# Nanobody swaps against excinuclease ABC subunit C

The target is bacterial excinuclease ABC subunit C, possibly a single domain of it.

Target sequence: MPENPFKYVYILRSLEYPDRHYTGCTDDLEARLKKHNQGDVPHTVKFRPWQIQTAVSFRSEAKARAFEKYLKSGSGREFARRHF

Starting nanobody, numbered sequentially along the chain: QVQLVESGGGLVQAGGSLRLSCAVSGRTSSILLMGWFRQAPGKEREFVAGIYVGVDFTYVADSAKGRFTISRDNAKNSVYLQMDSLKPEDTALYYCAARVRPAGRRFPEDEAYKYWGQGTQVTVSS

Predicted starting complex, target first:
């Protein structure tokens, strides 16, 4: 069994471009944020530096992946804009 | 609402090192980015190094790259500039500054910095 049972769905917000967001999923938030800010993620390199705006933990990997997919949809982006 | 106080300046021989400190007080939660600037007599103030609050992301001007390192100590509300391999041309009044708003770019623009310290003198003799 993994030592950390949680999967995280997270939203980044750019510190210099506050209207820019990025949604992802990871089992290690700190390491993943570092990778984004080091420039190792092509989709996010332009708008560095990033800060985690919201993170939601799940014990179910399937539900985490489903929630990530939802947040990347039109209705999910609107939900996140209104509530996060 | 933010106060910045520099310290650590002084006289040092070329090739030497100094560590500058910037003590930050007041409404520190509003700070996005801390920067170090310097101004030699008769010259324009220039950016030296900067560090974002809350993330591990720094930037150092080309003239200081490889010689100067910027860091933060969150417990002490302080920002540091470690200056190694000092040269006479590094002689200047060094200022700590704070930026509170996004600017849509990472490069330094001194007009975007709202709060400034009074400066600490660094003199490098040959």
């Amino acid at each position: 069994m993994p030592e950390n049972p949680f999967k995280y769905v997270y939203i980044l917000r750019s510190l210099e471009y506050p209207d820019r967001h990025y949604t992802g999923c990871t089992d290690d938030l700190e390491a993943r944020l570092k990778k984004h800010n080091q420039g190792d993620v092509p989709h996010t390199v332009k708008f560095r530096p990033w800060q985690i705006q919201t993170a939601v933990s799940f014990r179910s990997e399937a539900k985490a992946r489903a929630f990530e997919k939802y947040l990347k949809s039109g209705s999910g982006r609107e939900f996140a804009r209104r509530h996060f | 609402q933010v106060q910045l106080v520099e310290s650590g300046g002084g006289l040092v021989q070329a090739g030497g090192s100094l560590r500058l400190s910037c003590a930050v007080s007041g409404r520190t939660s509003s700070i996005l980015l801390m920067g170090w600037f310097r101004q030699a007599p008769g010259k324009e103030r220039e950016f030296v190094a900067g560090i974002y609050v809350g993330v591990d992301f720094t930037y150092v001007a080309d003239s200081a790259k490889g010689r100067f390192t910027i860091s933060r100590d969150n417990a002490k509300n302080s920002v540091y500039l470690q200056m190694d391999s000092l040269k006479p041309e590094d002689t200047a009044l060094y200022y700590c500054a704070a930026r509170v708003r996004p600017a849509g770019r990472r490069f330094p623009e001194d007009e975007a910095y709202k709060y400034w310290g009074q400066g600490t003198q660094v003199t490098v003799s040959s």

All structures and binding effects here are computed, and none has been tested experimentally.

## Step 1: Leu32→Phe/Phe57→Val/Ala103→Glu

The binder's Leu32, in CDR1, rests against target Leu15. Its Phe57, in CDR2, lies against target Asn37, Arg48 and Pro49, while Ala103, in CDR3, makes a backbone hydrogen bond with target Glu16.

When you put these swaps into the binder, predicted affinity falls sharply. No reliable pose emerges. Valine may cover too little surface, and the new glutamate may repel Glu16.

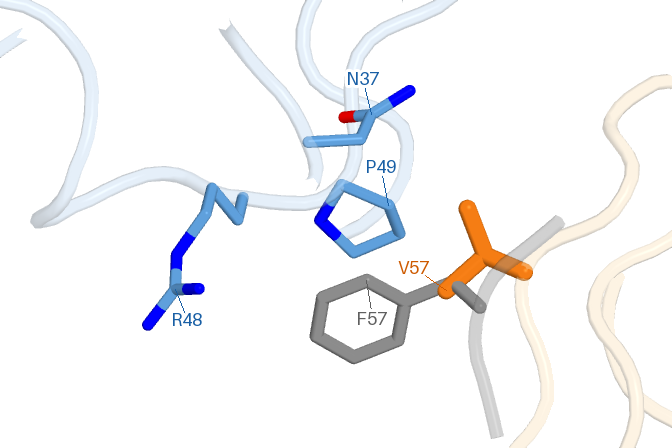
Phe57→Val beside target Asn37, Arg48 and Pro49, with the old side chain gray, the new one orange and target residues blue. Here and below, any dashes link polar atoms that lie close in one sampled model; the discussion ignores those that don't recur across predictions.

## Step 2: Leu32→Tyr/Gly104→Gln/Arg106→Asp

Leu32 changes along with two CDR3 residues. Gly104 hydrogen-bonds through its backbone to target Glu16 and Tyr17. Arg106 hydrogen-bonds to the target backbone at Lys46 and Arg48 and leans on Pro49.

The binder ends up binding far worse in the prediction, with its placement uncertain. Aspartate might seem a natural partner for target Arg48, but it cannot donate arginine's hydrogen bonds, which may matter more.

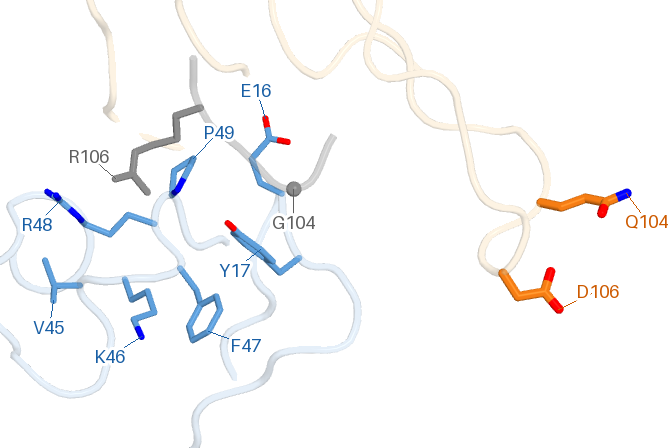
Arg106→Asp and Gly104→Gln, overlaid on the earlier pose, near target Glu16, Tyr17, Lys46 and Arg48.

## Step 3: Val55→Leu/Ala103→Leu/Arg105→Lys

In CDR2, Val55 touches target Leu15 and Gln51. Ala103 has its backbone bond to target Glu16, and Arg105 only grazes Glu16 and Tyr17.

These swaps leave the nanobody an equally good binder, as modeled, so it stays unchanged. Leu55 meets target Leu15 and Pro49, Lys105 brushes Glu16, and Arg106 loses its bond to target Lys46. Leu103 keeps the Glu16 bond, presumably because that needs only backbone.

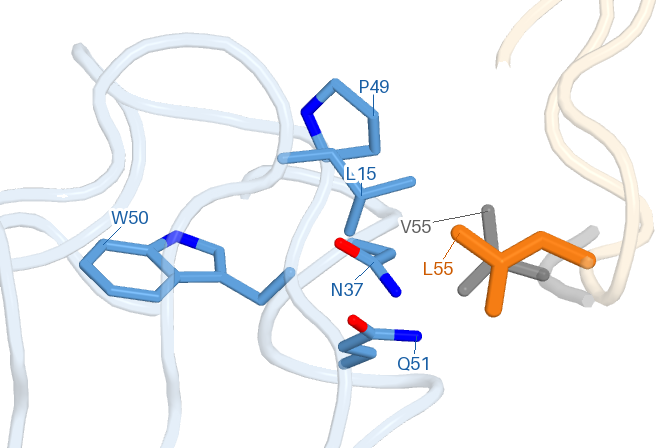
Val55→Leu near target Leu15, Pro49 and Gln51.

## Step 4: Leu32→Arg/Arg106→Tyr

Leu32 supplies a nonpolar contact with target Leu15, and Arg106 reaches the target backbone at Lys46 and Arg48.

Binding is computed for the pair, which hurts it badly. The binder finds no convincing position. A charge beside Leu15 is probably unwelcome, and a rigid tyrosine is unlikely to reproduce arginine's bonds.

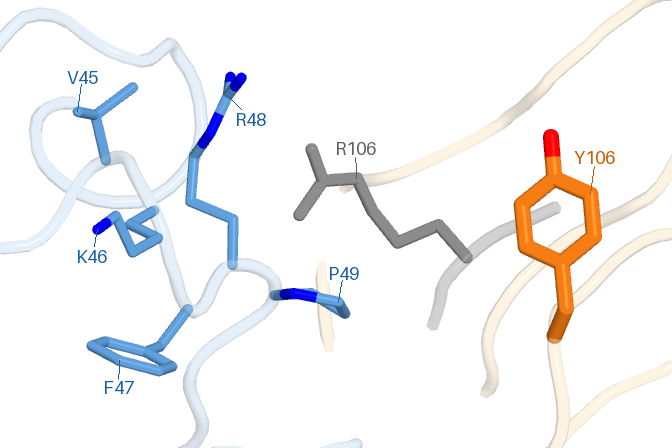
Arg106→Tyr, overlaid on the earlier pose, near target Lys46, Arg48 and Pro49.

## Step 5: Leu32→Ile/Gly104→Pro/Arg106→Lys

The old residues are again those touching target Leu15, the Glu16–Tyr17 pair, and the stretch from Lys46 to Pro49.

Against the target, this variant is predicted to perform worse than the best design so far. Its pose is unresolved. Isoleucine and lysine are conservative replacements, but proline removes the backbone NH and restricts the loop, possibly disturbing the bonds to Glu16.

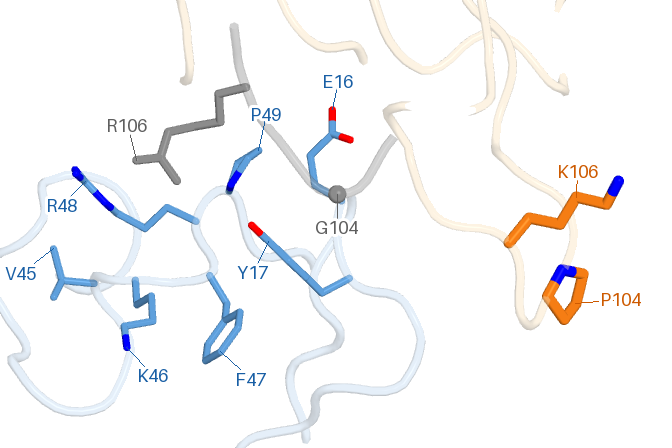
Arg106→Lys and Gly104→Pro, overlaid on the earlier pose, near target Glu16, Tyr17, Lys46 and Arg48.

## Step 6: Phe57→Trp/Ala103→His

Phe57 covers target Asn37, Arg48 and Pro49, and Ala103 bonds to target Glu16.

With these two rings in the binder, expected affinity drops steeply. There is no dependable pose to inspect. Since position 103 accepted leucine, an oversized tryptophan at 57 is a plausible cause, though histidine could also contribute.

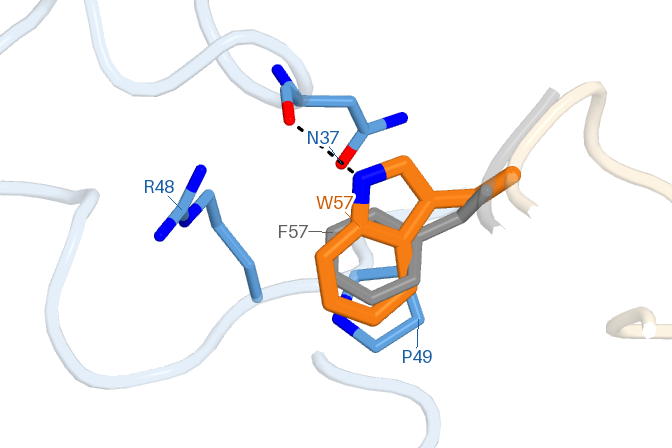
Phe57→Trp beside target Asn37, Arg48 and Pro49.

## Step 7: Phe57→Tyr/Ala112→Val

Here Phe57, on the same target patch, gains a hydroxyl. Ala112, in CDR3, has no lasting contact with the target.

The binder ends up binding about as well as before in the model, and neither swap is kept. Tyr57 touches the same three residues, suggesting that a six-membered ring fits. Val112 makes no steady contact, and Arg106 loses its bonds to target Lys46 and Arg48.

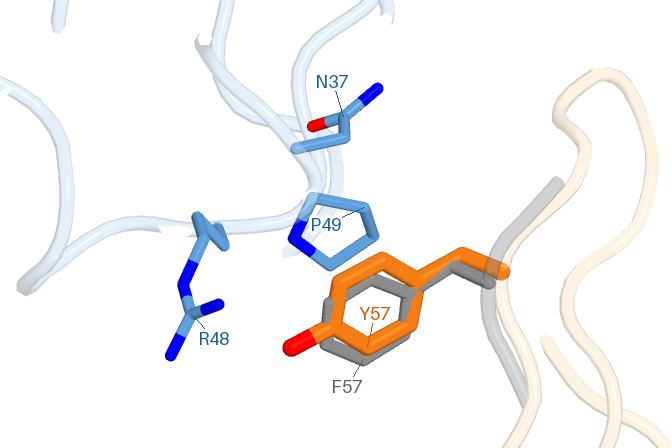
Phe57→Tyr beside target Asn37, Arg48 and Pro49.

## Step 8: Gly54→Ala/Phe57→Tyr/Glu109→Gly

Of these three binder residues, only Phe57 steadily touches the target, at Asn37, Arg48 and Pro49. Gly54 sits in CDR2 and Glu109 in CDR3.

The swaps leave the nanobody a stronger predicted binder, and all three carry forward. Tyr57 preserves the ring's contacts, Ala54 skims target Gln51, and Gly109 stays clear. These contacts hardly explain the gain. Changed loop flexibility or charge may help, but no swap can be credited alone.

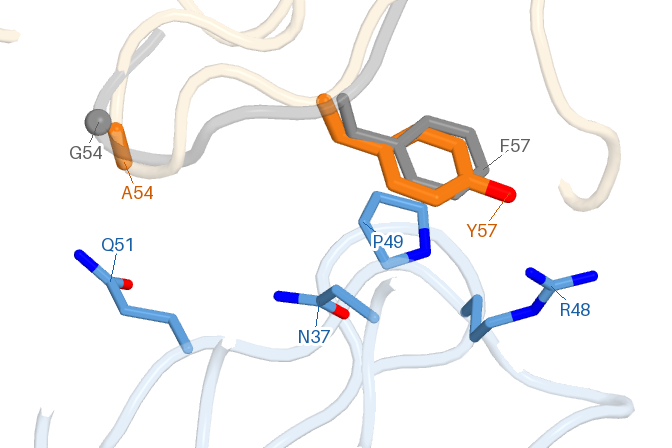
Phe57→Tyr and Gly54→Ala near target Asn37, Arg48, Pro49 and Gln51.

## Step 9: Tyr52→Val/Val55→Leu/Arg99→His

Two binder residues engage target Glu16 here: Arg99, in CDR3, forms a salt bridge, and Tyr52, in CDR2, hydrogen-bonds to it while lying against it and Pro49. Val55 touches target Leu15 and Gln51.

The combination hurts modeled binding severely and yields no trustworthy pose. Leu55 was tolerated earlier, so suspicion falls on losing both Glu16 partners: valine has no hydroxyl, and histidine is short and mostly uncharged.

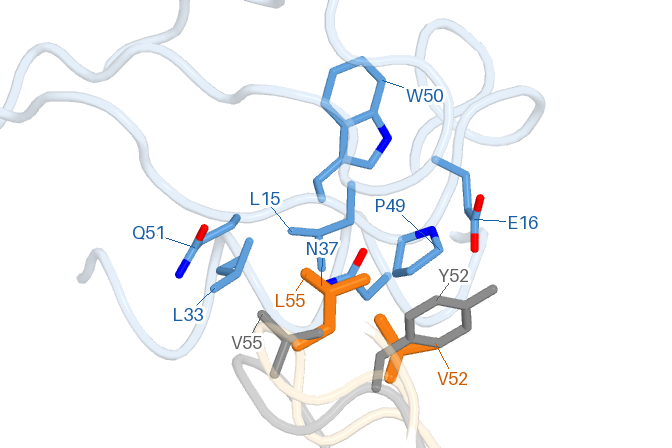
Val55→Leu and Tyr52→Val, overlaid on the earlier pose, near target Leu15, Glu16, Pro49 and Gln51.

## Step 10: Ala54→Ser/Arg106→Gly/Pro108→Val

Ala54 lightly touches target Gln51, and Pro108, in CDR3, has no regular partner. Arg106 bonds to the target backbone and now rests on both Arg48 and Pro49.

This variant is expected to perform worse than the best design so far. Gly106 merely brushes target Glu16, Ser54 grazes Leu15 and Gln51, and Val108 stays away. Val55 gains contact with target Pro49, apparently too little to replace arginine's interactions.

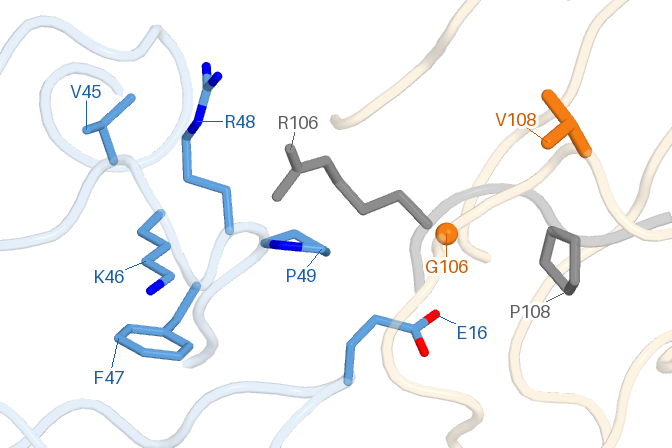
Arg106→Gly and Pro108→Val near target Glu16, Lys46, Arg48 and Pro49.

## Step 11: Leu32→Tyr/Asp56→Gly/Gly109→Glu

Leu32 meets target Leu15, whereas Asp56, in CDR2, and Gly109 have no steady partners. The swap at 109 restores the starting residue.

When you make these swaps, computed affinity falls a long way. The pose becomes uncertain. Tyrosine may crowd Leu15, although the other two swaps could alter loop shape.

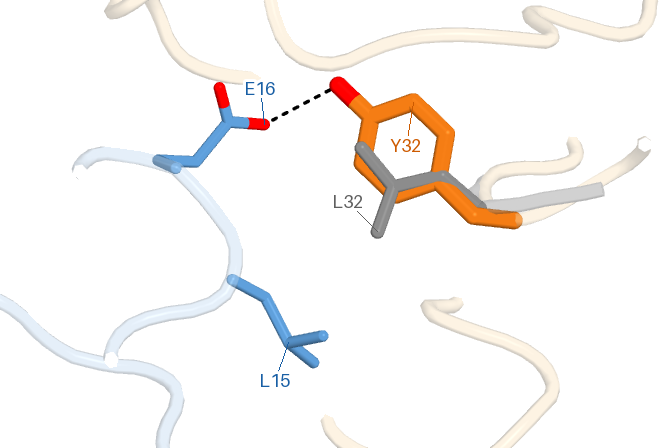
Leu32→Tyr near target Leu15 and Glu16.

## Step 12: Tyr52→Phe/Ala54→Leu/Arg106→Ile

Tyr52 and Arg106 hydrogen-bond to target Glu16 and the Lys46/Arg48 backbone, respectively, and both touch Pro49. Ala54 skims target Gln51.

The binder ends up binding much worse, by prediction. Phe52 lies against target Leu15, Glu16 and Pro49 but loses the hydrogen bond. Ile106 only grazes target Tyr17, and Leu54 brushes Leu15 and Gln51. Val55 picks up target Pro49, while Gly104 loses one bond to Glu16. Added nonpolar contact seems a poor substitute for these hydrogen bonds.

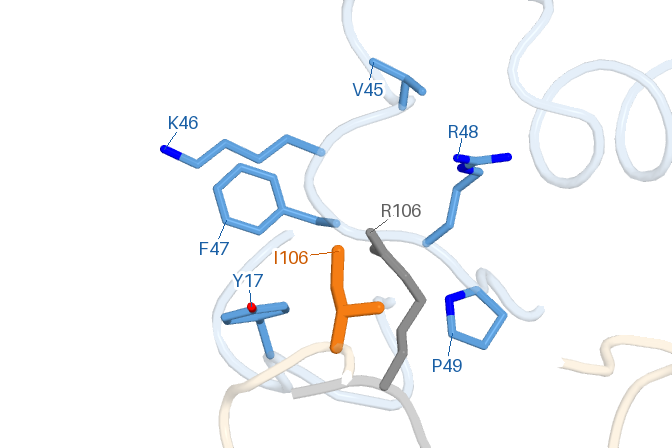
Arg106→Ile near target Tyr17, Lys46, Arg48 and Pro49.

## Step 13: Tyr52→Glu/Tyr57→Phe

Tyr52 sits against target Glu16 and Pro49. Tyr57, on target Asn37, Arg48 and Pro49, returns to its starting identity.

The pair leaves the nanobody a far weaker binder in the model, without a settled pose. Phe57 fitted the starting design, so Glu52 is the likelier cause: it removes a ring and puts negative charge beside Glu16.

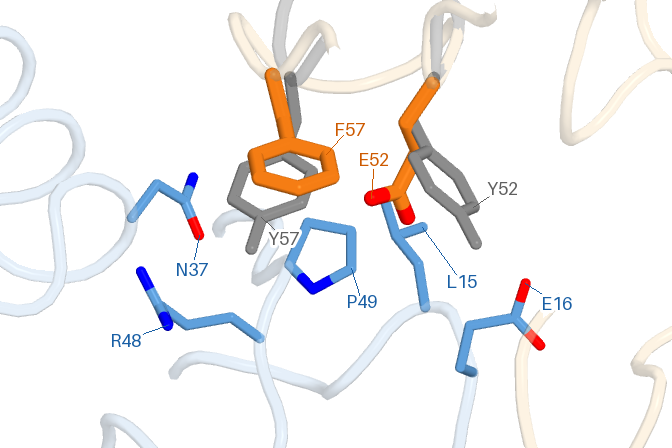
Tyr57→Phe and Tyr52→Glu, overlaid on the earlier pose, near target Glu16, Asn37, Arg48 and Pro49.

## Step 14: Tyr57→Arg/Ala103→Gly/Arg106→Pro

Tyr57 and Arg106 both contact target Arg48 and Pro49, and Ala103 bonds to target Glu16.

Together the swaps greatly hurt predicted binding. Gly103 keeps its bond to Glu16 and adds another, but Pro106 only skims target Glu16 and Arg48. Arg57 retains Pro49 alone and brings its positive charge near Arg48. Repulsion and the lost contacts probably outweigh the extra bond.

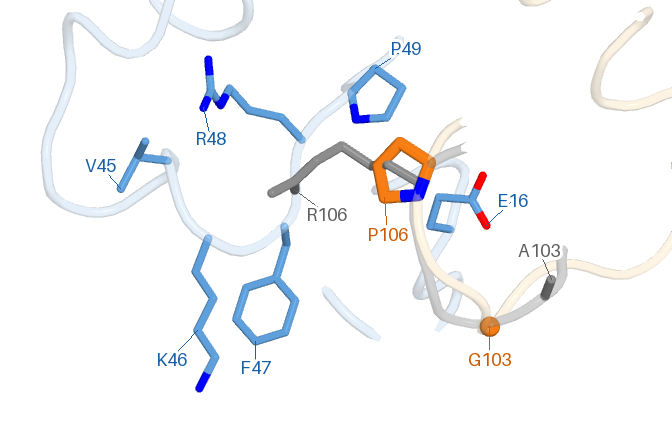
Arg106→Pro and Ala103→Gly near target Glu16, Lys46, Arg48 and Pro49.

## Step 15: Leu32→Asp/Val55→Trp

Both old binder residues touch target Leu15, and Val55 also reaches Gln51.

The variant is modeled to perform far worse than the best design so far. No clear pose forms. Aspartate is poorly suited to a nonpolar neighbor, and tryptophan may overfill a space that accepts valine or leucine.

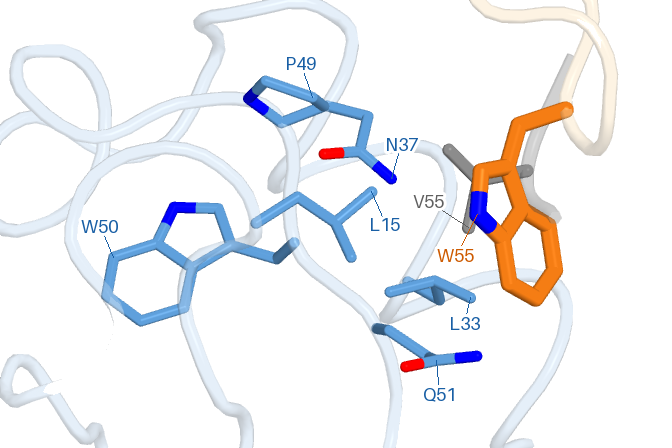
Val55→Trp near target Leu15, Pro49 and Gln51.

## Step 16: Val100→Thr/Gly104→Lys

Val100, in CDR3, makes no persistent target contact. Gly104 uses its backbone to bond with target Glu16 and Tyr17.

When you put these swaps into the binder, predicted affinity rises, and both are kept. Lys104 preserves the backbone bonds and now also lies against Tyr17, while Thr100 remains off the interface. Lysine's long chain on the aromatic ring is a plausible reason, though the swaps are not tested separately. Glycine is evidently dispensable here, so the losses with glutamine and proline may reflect those particular residues or their companion swaps.

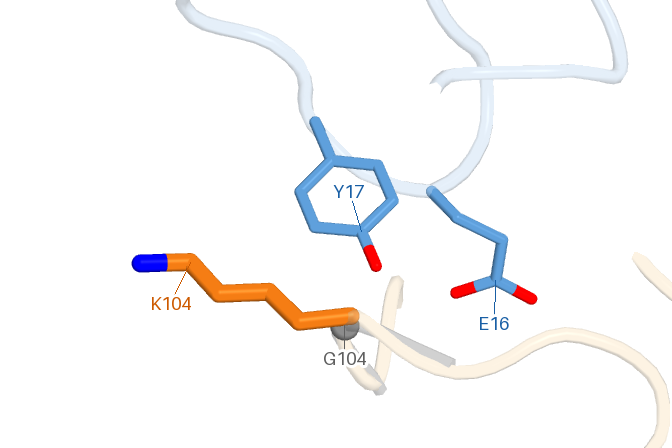
Gly104→Lys beside target Glu16 and Tyr17.

## The resulting design

The best design overall carries Gly54→Ala/Phe57→Tyr/Val100→Thr/Gly104→Lys/Glu109→Gly. It is predicted to bind far better than the starting nanobody, with moderate confidence in the interface.

Final sequence: QVQLVESGGGLVQAGGSLRLSCAVSGRTSSILLMGWFRQAPGKEREFVAGIYVAVDYTYVADSAKGRFTISRDNAKNSVYLQMDSLKPEDTALYYCAARTRPAKRRFPGDEAYKYWGQGTQVTVSS

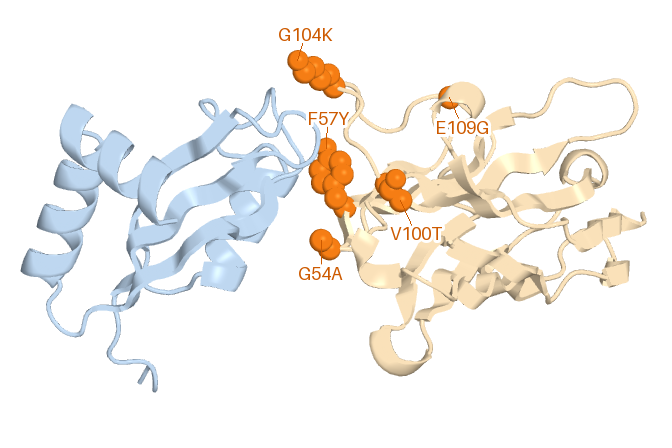
The whole final complex, with the target pale blue, the binder pale orange and side chains that differ from the start as orange spheres.

## What this target wants from a binder

The predictions favor surrounding target Glu16 with polar partners: the binder's Tyr52 hydroxyl, Arg99 salt bridge and backbone at 103 and 104. Binder Pro102 adds contact with target Glu16 and Pro18, and a lysine at 104 can rest on target Tyr17.

They also favor binder Arg106, which bonds to the target backbone at Lys46 and Arg48 despite the nearby like charge, and tyrosine or phenylalanine at 57 against target Asn37, Arg48 and Pro49. Target Leu15 suits modest aliphatic side chains, namely leucine at binder position 32 and valine or leucine at 55.

Every variant replacing binder Leu32, Tyr52, Arg99 or Arg106 fares worse, though always alongside other swaps. With that caveat, the predictions favor keeping those four and avoiding acids near target Glu16, bulky rings or charges against Leu15, and valine, tryptophan or arginine at binder position 57.